# Nanobody substitutions against a phosphopantetheine attachment site

The target is a phosphopantetheine attachment site from Alphaproteobacteria.

Target sequence: MPAHDLTPRRCWDALLEAVTEILDDLGEEPGDMTRQTQINADLGLSSVEAIHLAITLENRLHIALRFEDLAVRDGDYVDDLALGEIHDFVLKSADIAVEAE

Starting nanobody, numbered sequentially like the target: QVQLQESGGGLVQAGGSLRLSCAASGNISGIEGIGWYRQAPGKERELVASISNRGRTFYADSVKGRFTISRDNAKNTVYLQMNSLKPEDTAVYYCAALDGSLGPLLAFFRGEFDYWGQGTQVTVSS

Computed backbone of the complex, before any changes:
Amino acid sequence: MPAHDLTPRRCWDALLEAVTEILDDLGEEPGDMTRQTQINADLGLSSVEAIHLAITLENRLHIALRFEDLAVRDGDYVDDLALGEIHDFVLKSADIAVEAE
Amino acid sequence: QVQLQESGGGLVQAGGSLRLSCAASGNISGIEGIGWYRQAPGKERELVASISNRGRTFYADSVKGRFTISRDNAKNTVYLQMNSLKPEDTAVYYCAALDGSLGPLLAFFRGEFDYWGQGTQVTVSS
Repeated sequence: MPAHDLTPRRCWDALLEAVTEILDDLGEEPGDMTRQTQINADLGLSSVEAIHLAITLENRLHIALRFEDLAVRDGDYVDDLALGEIHDFVLKSADIAVEAE
Repeated sequence: QVQLQESGGGLVQAGGSLRLSCAASGNISGIEGIGWYRQAPGKERELVASISNRGRTFYADSVKGRFTISRDNAKNTVYLQMNSLKPEDTAVYYCAALDGSLGPLLAFFRGEFDYWGQGTQVTVSS
């Protein structure tokens, strides 16, 4: 299934849908989610649930995402991710896949 | 520091069922999830199913509707009920556990679970 119709809006919507699916499985209602919403501090997702989120995104968007590339920020290990950071990373990964042919 | 012991593997005819068990012991207070990986000959390991300490489950598309993961917290044991088995389910099945005590997302960035069992063979004959 080609990923040629991906737009920033579709990627954002897929991210929110994936997060909502995980929260629904936990019996939690999603609040307002913004680019600043942090998956651990605000949404309470653990590493297991973050792995589930990553797999869900890859399946829905039909792209490969190497989230280990986000492990270090400015020389320090990252201990949380904002939805905006994930969204930006998805867009970068999708552009690379399209350009590389 | 964490030990995982699988059991329940074996030979079964296509269409049959098996239940795998994974008993966790040692310093398990920091474990935030347990899952089952499988590796068929000549293939990469794949995550088949997992369950978080909050009860969130995940299933690979190839096993949805046939496999069910569950947890007995009193026994520190996770089960994988495998129904309607197919020959392509033949693999070594590994229990794996994810330690969240080193950092809330550290295991996620490493891309693999921290502790692994020795594996149990499941063979499905046609």

All structures and binding changes here are computer predictions, not laboratory measurements.

## Candidate 1

The nanobody's Arg56, in CDR2, rests against the target's Leu26 and Glu49, while Phe113, in CDR3, touches target Ile51. Are Arg56 to Phe and Phe113 to Thr a predicted downgrade from the starting design, our incumbent?

Prediction: Yes, a downgrade. No reliable binding position emerges, so the cause is uncertain, though lost charge or lost hydrophobic surface could contribute.

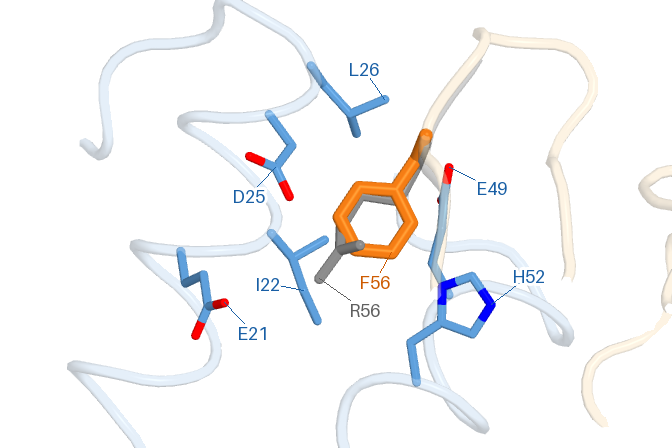
Arg56 to Phe, overlaid on the earlier pose near target Leu26 and Glu49, with the old side chain gray, the new orange and the target blue. In every panel, a dashed line is a polar contact in that particular model; a bond that most other predictions lack is treated as absent in the text.

## Candidate 2

In CDR2, Ser50 hydrogen-bonds to target His52 and Arg56 touches Leu26 and Glu49. CDR3's Pro104 contacts target Asn40 and bonds through its backbone to Ser47. Do Ser50 to Gly, Arg56 to Lys and Pro104 to Trp give tighter predicted binding?

Prediction: No, weaker, and the placement is doubtful. Removing the serine hydroxyl may matter, but no substitution can be singled out.

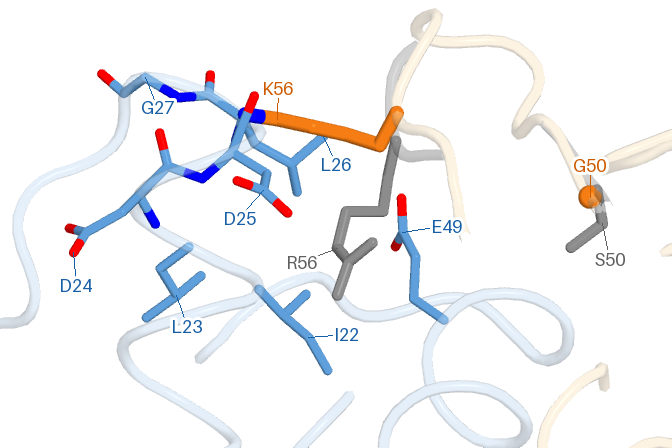
Arg56 to Lys and Ser50 to Gly, overlaid on the earlier pose, with target Leu26 and Glu49.

## Candidate 3

CDR2's Ser50 bonds to target His52, and Arg54 to the backbone of target Gly44. Judge Ser50 to Phe with Arg54 to Leu: does predicted binding drop?

Prediction: Yes, it drops. The complex is too uncertain to read, but neither new side chain can hydrogen-bond, a plausible cost.

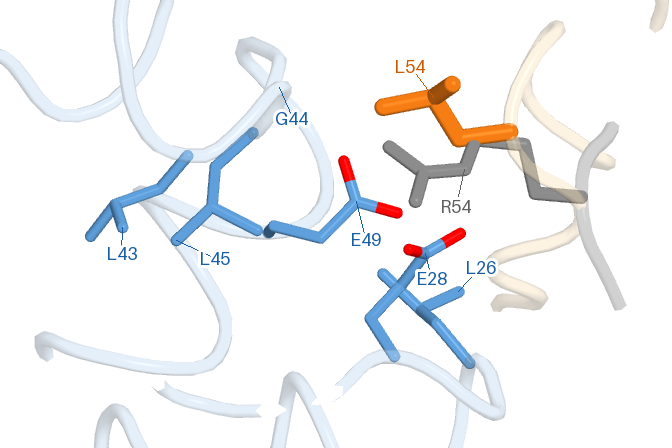
Arg54 to Leu, with target Glu28, Gly44 and Glu49.

## Candidate 4

CDR1's Gly33 grazes target Val48. CDR3's Phe108 sits against target Ser47, Ala50, Ile51, Ala54 and Phe67, its backbone bonding to Ser47. With Gly33 to Val and Phe108 to Leu, is modelled binding tightened or loosened?

Prediction: Loosened, by the look of it, with no trustworthy pose. Valine might crowd a spot that suits glycine, but the two effects cannot be separated.

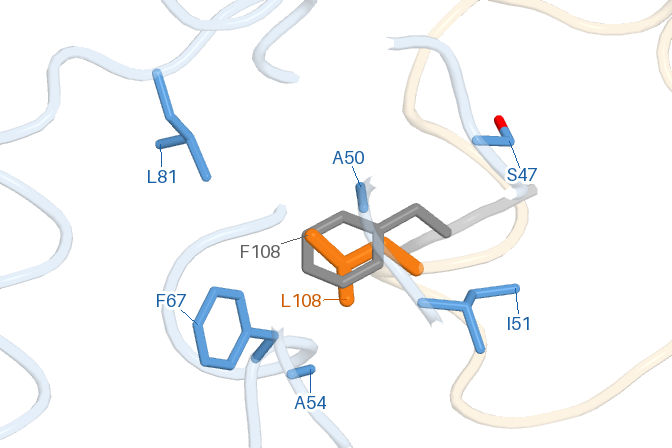
Phe108 to Leu, with target Ala50, Ile51 and Phe67.

## Candidate 5

CDR3's Leu106 only brushes target Ser47. How does Leu106 to Val look for predicted binding?

Prediction: Promising: binding improves, and this becomes the incumbent. Valine remains just as peripheral, and the nanobody's Glu32 stops packing against Ser47, so the contacts do not explain the gain.

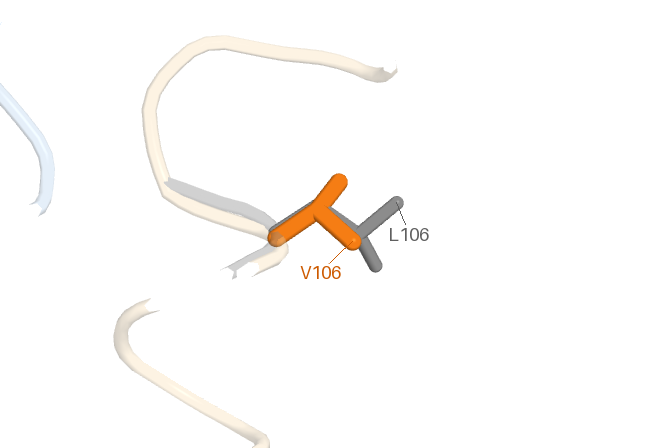
Leu106 to Val, with no target residue near enough to draw.

## Candidate 6

The incumbent's Arg56 lies along target Ile22, Leu23, Asp25 and Leu26, bonding to Ile22's backbone and forming a salt bridge with Glu49. Phe108 meets target Ser47, Ala50, Ile51 and Phe67. Should Arg56 to Tyr with Phe108 to Tyr count as a predicted downgrade?

Prediction: Yes, a large one, without a dependable pose. The pair removes a charge beside acidic residues and brings a hydroxyl to a hydrophobic patch; either could hurt.

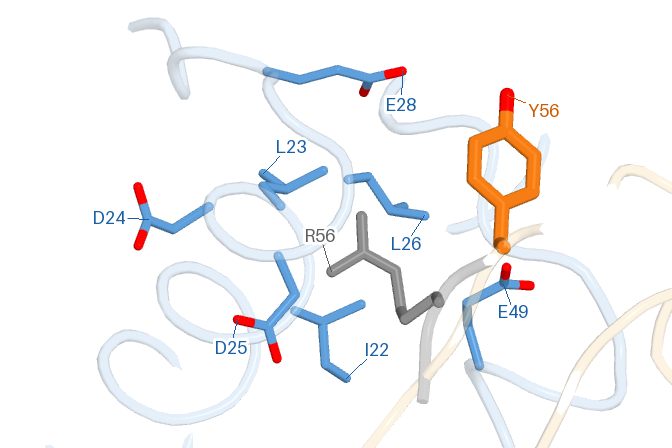
Arg56 to Tyr, with target Ile22, Asp25 and Glu49.

## Candidate 7

CDR2's Tyr59 has no lasting contact with the target, and CDR3's Ala107 skims target Ser47. With Tyr59 to His and Ala107 to Gly, is the nanobody expected to bind more tightly?

Prediction: Yes, more tightly, and both carry forward. His59 makes no lasting contact either. Gly107's backbone bonds to Ser47, while the nanobody's Pro104 gives up its bonds there. Glycine may let the loop settle differently, although its contribution is not isolated.

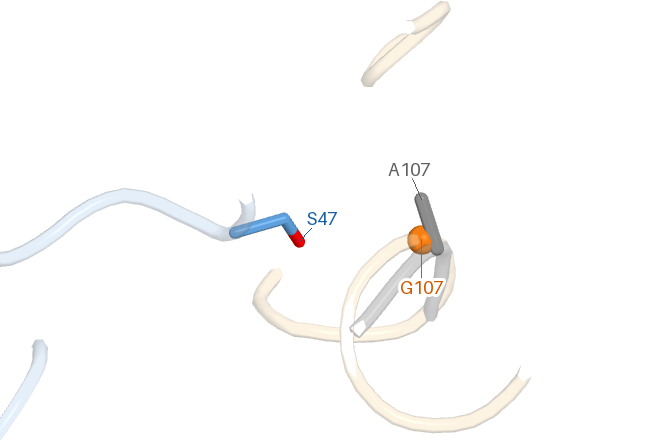
Ala107 to Gly beside target Ser47.

## Candidate 8

CDR2's Phe58 leans on His52 and Ile55 of a target helix. Judge Phe58 to Leu: does computed binding drop?

Prediction: No, it climbs, giving a new incumbent. Leucine keeps both partners. The nanobody's Arg54 gains target Leu26 and a salt bridge to Glu49, while Arg56 leaves Glu28 and Glu49 for Glu21. A smaller side chain may give CDR2 room to rearrange.

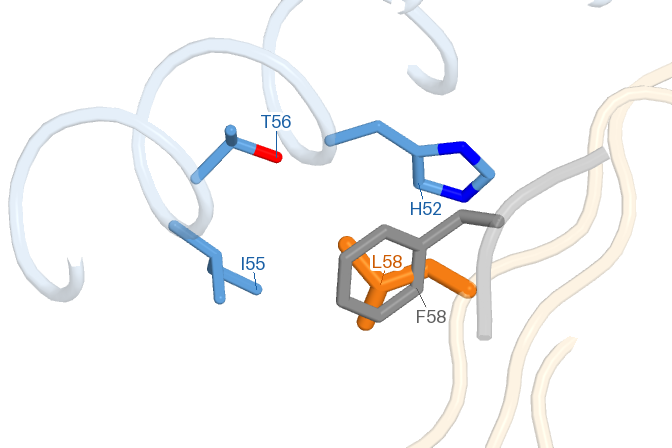
Phe58 to Leu, with target His52, Ile55 and Thr56.

## Candidate 9

CDR3's Gly107 bonds through its backbone to target Ser47. With Gly107 to Leu, is predicted binding tightened or loosened?

Prediction: Greatly loosened, it seems, and no convincing placement remains. Alanine was tolerated here, so leucine is probably too bulky for this part of the loop.

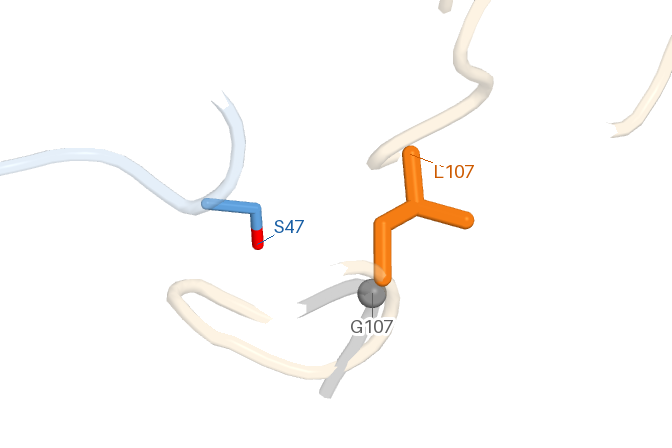
Gly107 to Leu beside target Ser47.

## Candidate 10

The nanobody's Phe108 fills the patch formed by target Ala50, Ile51, Ala54 and Phe67, and both touches and bonds to Ser47. How does Phe108 to Tyr alone look for modelled binding?

Prediction: Very poor; binding deteriorates sharply. Tyrosine reaches target Leu81 but loses Ala54 and Ser47. Gly107's bond to Ser47 also goes, as does Glu32's packing against target Ser46. The added hydroxyl probably fits badly among nonpolar side chains and displaces the loop.

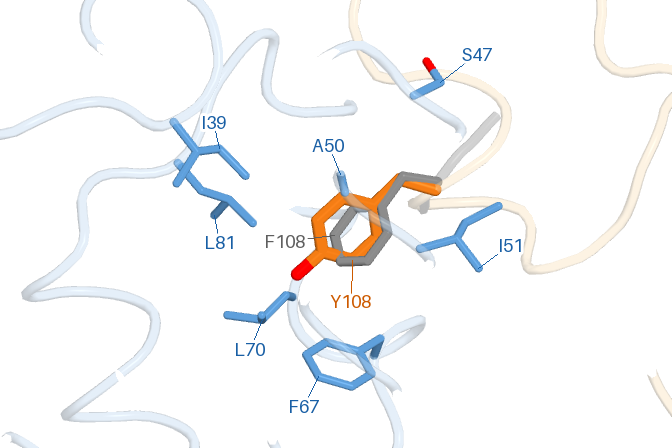
Phe108 to Tyr, with target Ile51, Phe67 and Leu81.

## Candidate 11

In CDR3, Leu98 touches target Ser47 and Val48; Leu105 touches Ile39, Asn40 and Asp80 and bonds to Ser47; and Phe109 covers Leu70, Ala71, Val78 and Leu81. Are Leu98 to Met, Leu105 to Asp and Phe109 to His a predicted downgrade?

Prediction: Yes, a severe one, and the nanobody shifts. Met98 adds target Ile51, but Asp105 keeps only its backbone bond and His109 touches only target Tyr77. Making two hydrophobic anchors polar is the likely cost, especially with aspartate replacing a neighbour of target Asp80.

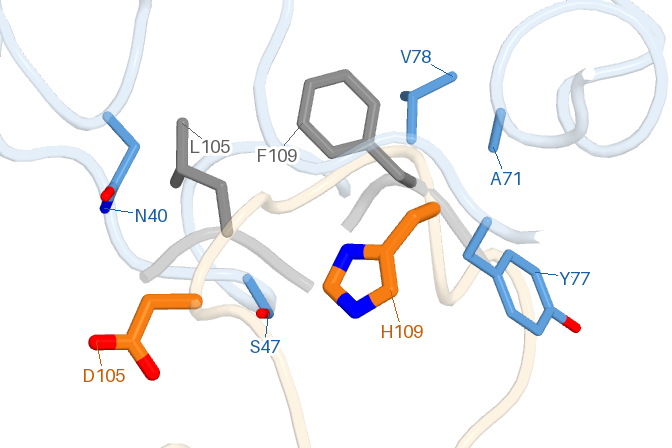
Leu105 to Asp and Phe109 to His, with the old binder overlaid on the new pose near target Asn40 and Tyr77.

## Candidate 12

The nanobody's Arg56 forms salt bridges with target Glu21 and Asp25 and touches Ile22, Leu26 and His52. Leu58 meets His52 and Ile55, and Phe108 occupies the patch around Ile51. Do Arg56 to Asn, Leu58 to Asn and Phe108 to Leu give tighter predicted binding?

Prediction: Yes, tighter, and all three join the incumbent. Asn56 hydrogen-bonds to target Asp25 and His52, Asn58 keeps its partners, and Leu108 retains Ala50, Ile51 and Phe67. The backbones of nanobody Ser50 and Thr57 gain bonds to His52 and Asp25, respectively. Short polar residues may seat CDR2 more closely, though the credit is shared. Leu108 also appeared in candidate 4, so its effect may depend on its company.

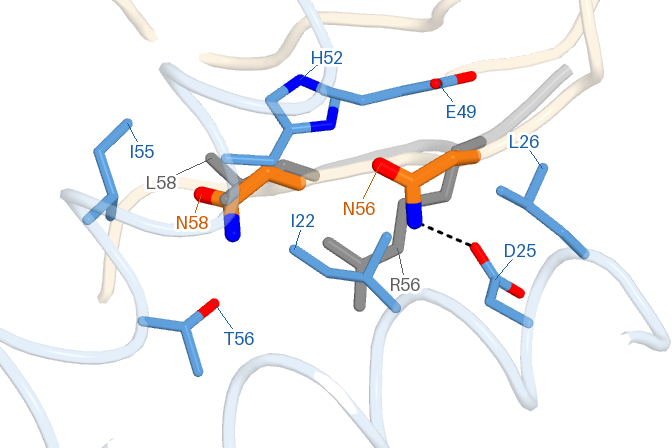
Arg56 to Asn and Leu58 to Asn, with target Asp25, His52 and Ile55.

## Candidate 13

The nanobody's Ser50 touches and bonds to target His52, Leu108 contacts Ala50, Ile51 and Phe67, and Phe113 grazes Ile51. Judge Ser50 to Thr, Leu108 to Tyr and Phe113 to Ile: does predicted binding drop?

Prediction: Yes, steeply. Thr50 lacks the backbone bond to His52, Tyr108 keeps only Ile51, and Ile113 has no stable contact. Val106 also loses its bond to target Ser47. Given candidate 10, tyrosine is the leading suspect.

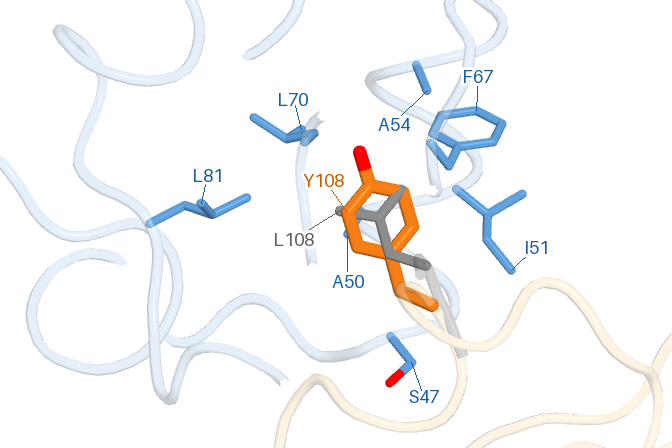
Leu108 to Tyr, with target Ala50, Ile51 and Phe67.

## Candidate 14

The nanobody's Asn56 bonds to target Asp25 and His52, Asn58 touches His52 and Ile55, and Leu105 contacts Ile39, Asp80 and Leu81 while bonding to Ser47. With Asn56 to Tyr, Asn58 to Phe and Leu105 to Phe, is computed binding tightened or loosened?

Prediction: Much loosened, apparently. Tyr56 and Phe105 touch more residues, but their bonds to Asp25 and Ser47, respectively, disappear. Phe58 loses Ile55, and Ser50 stops bonding to His52. The rings may gain surface at the expense of polar fit.

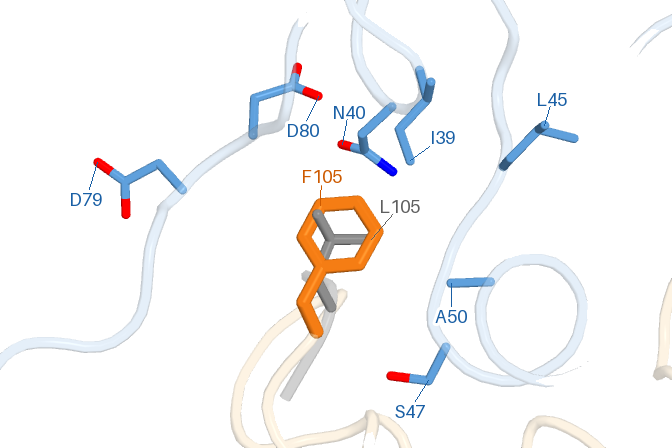
Leu105 to Phe, with target Ile39, Asn40 and Asp80.

## Candidate 15

CDR2's Gly55 lightly touches target Asp25 and Leu26, and CDR3's Leu108 sits against Ala50, Ile51 and Phe67. How do Gly55 to Leu and Leu108 to Trp look for predicted binding?

Prediction: Poor; binding deteriorates. Leu55 merely skims Asp25. Trp108 adds target Ser47, Ala54 and Leu81, but the backbone bonds from Ser50 to His52 and from Val106 to Ser47 vanish. Extra bulk in either loop may disturb the fit.

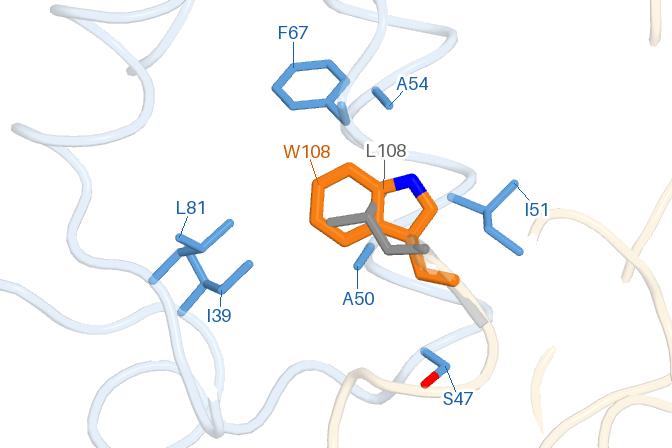
Leu108 to Trp, with target Ile51, Ala54 and Leu81.

## Candidate 16

CDR1's Glu32 touches target Ser46 and bonds to Ser47's backbone, while CDR3's Leu98 contacts target Val48. Should Glu32 to Pro with Leu98 to Met count as a predicted downgrade?

Prediction: Yes, a large one. Pro32 touches Ser47 without bonding, and Met98 trades Val48 for Ser47 and Ile51. The nanobody's Asn58 and Leu108 lose Ile55 and Ile51, respectively. Proline cannot replace glutamate's hydrogen bond, though methionine may also contribute.

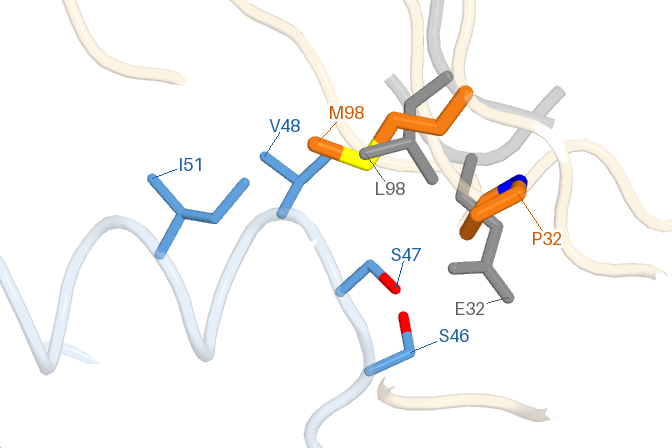
Glu32 to Pro and Leu98 to Met, with target Ser46, Ser47, Val48 and Ile51.

## The resulting design

Candidate 12 is the best overall, with far better predicted binding than the start and a confidently modelled interface. It carries Asn56, Asn58, His59, Val106, Gly107 and Leu108.

Final sequence: QVQLQESGGGLVQAGGSLRLSCAASGNISGIEGIGWYRQAPGKERELVASISNRGNTNHADSVKGRFTISRDNAKNTVYLQMNSLKPEDTAVYYCAALDGSLGPLVGLFRGEFDYWGQGTQVTVSS

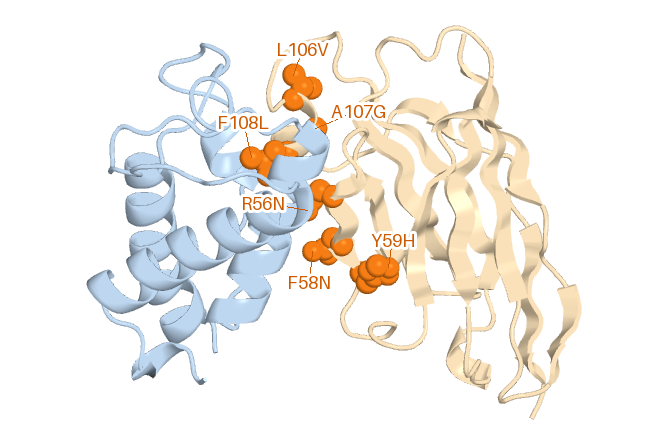
The final complex, with the target pale blue, the nanobody pale orange and changed side chains as orange spheres.

## What does this target want?

The predictions favor hydrophobic CDR3 anchors: Leu105 against target Ile39 and Leu81, Leu or Phe at 108 against Ala50, Ile51 and Phe67, and Phe109 over Leu70 and Val78. Target Ser47 takes hydrogen bonds from the nanobody's Glu32 and the backbone of residues 105 to 107, where Gly107 suits the loop.

In CDR2, they favor compact polar side chains, with Ser50, Ser52, Asn56 and Asn58 meeting target Asp25, Glu49, His52 and Ile55, plus Arg54 pairing with Glu28 and Glu49.

They argue most clearly against tyrosine at 108 and leucine at 107. Combined substitutions also suggest avoiding aromatic rings at 56, polar replacements at 105 and 109, and bulk that adds contact while costing hydrogen bonds.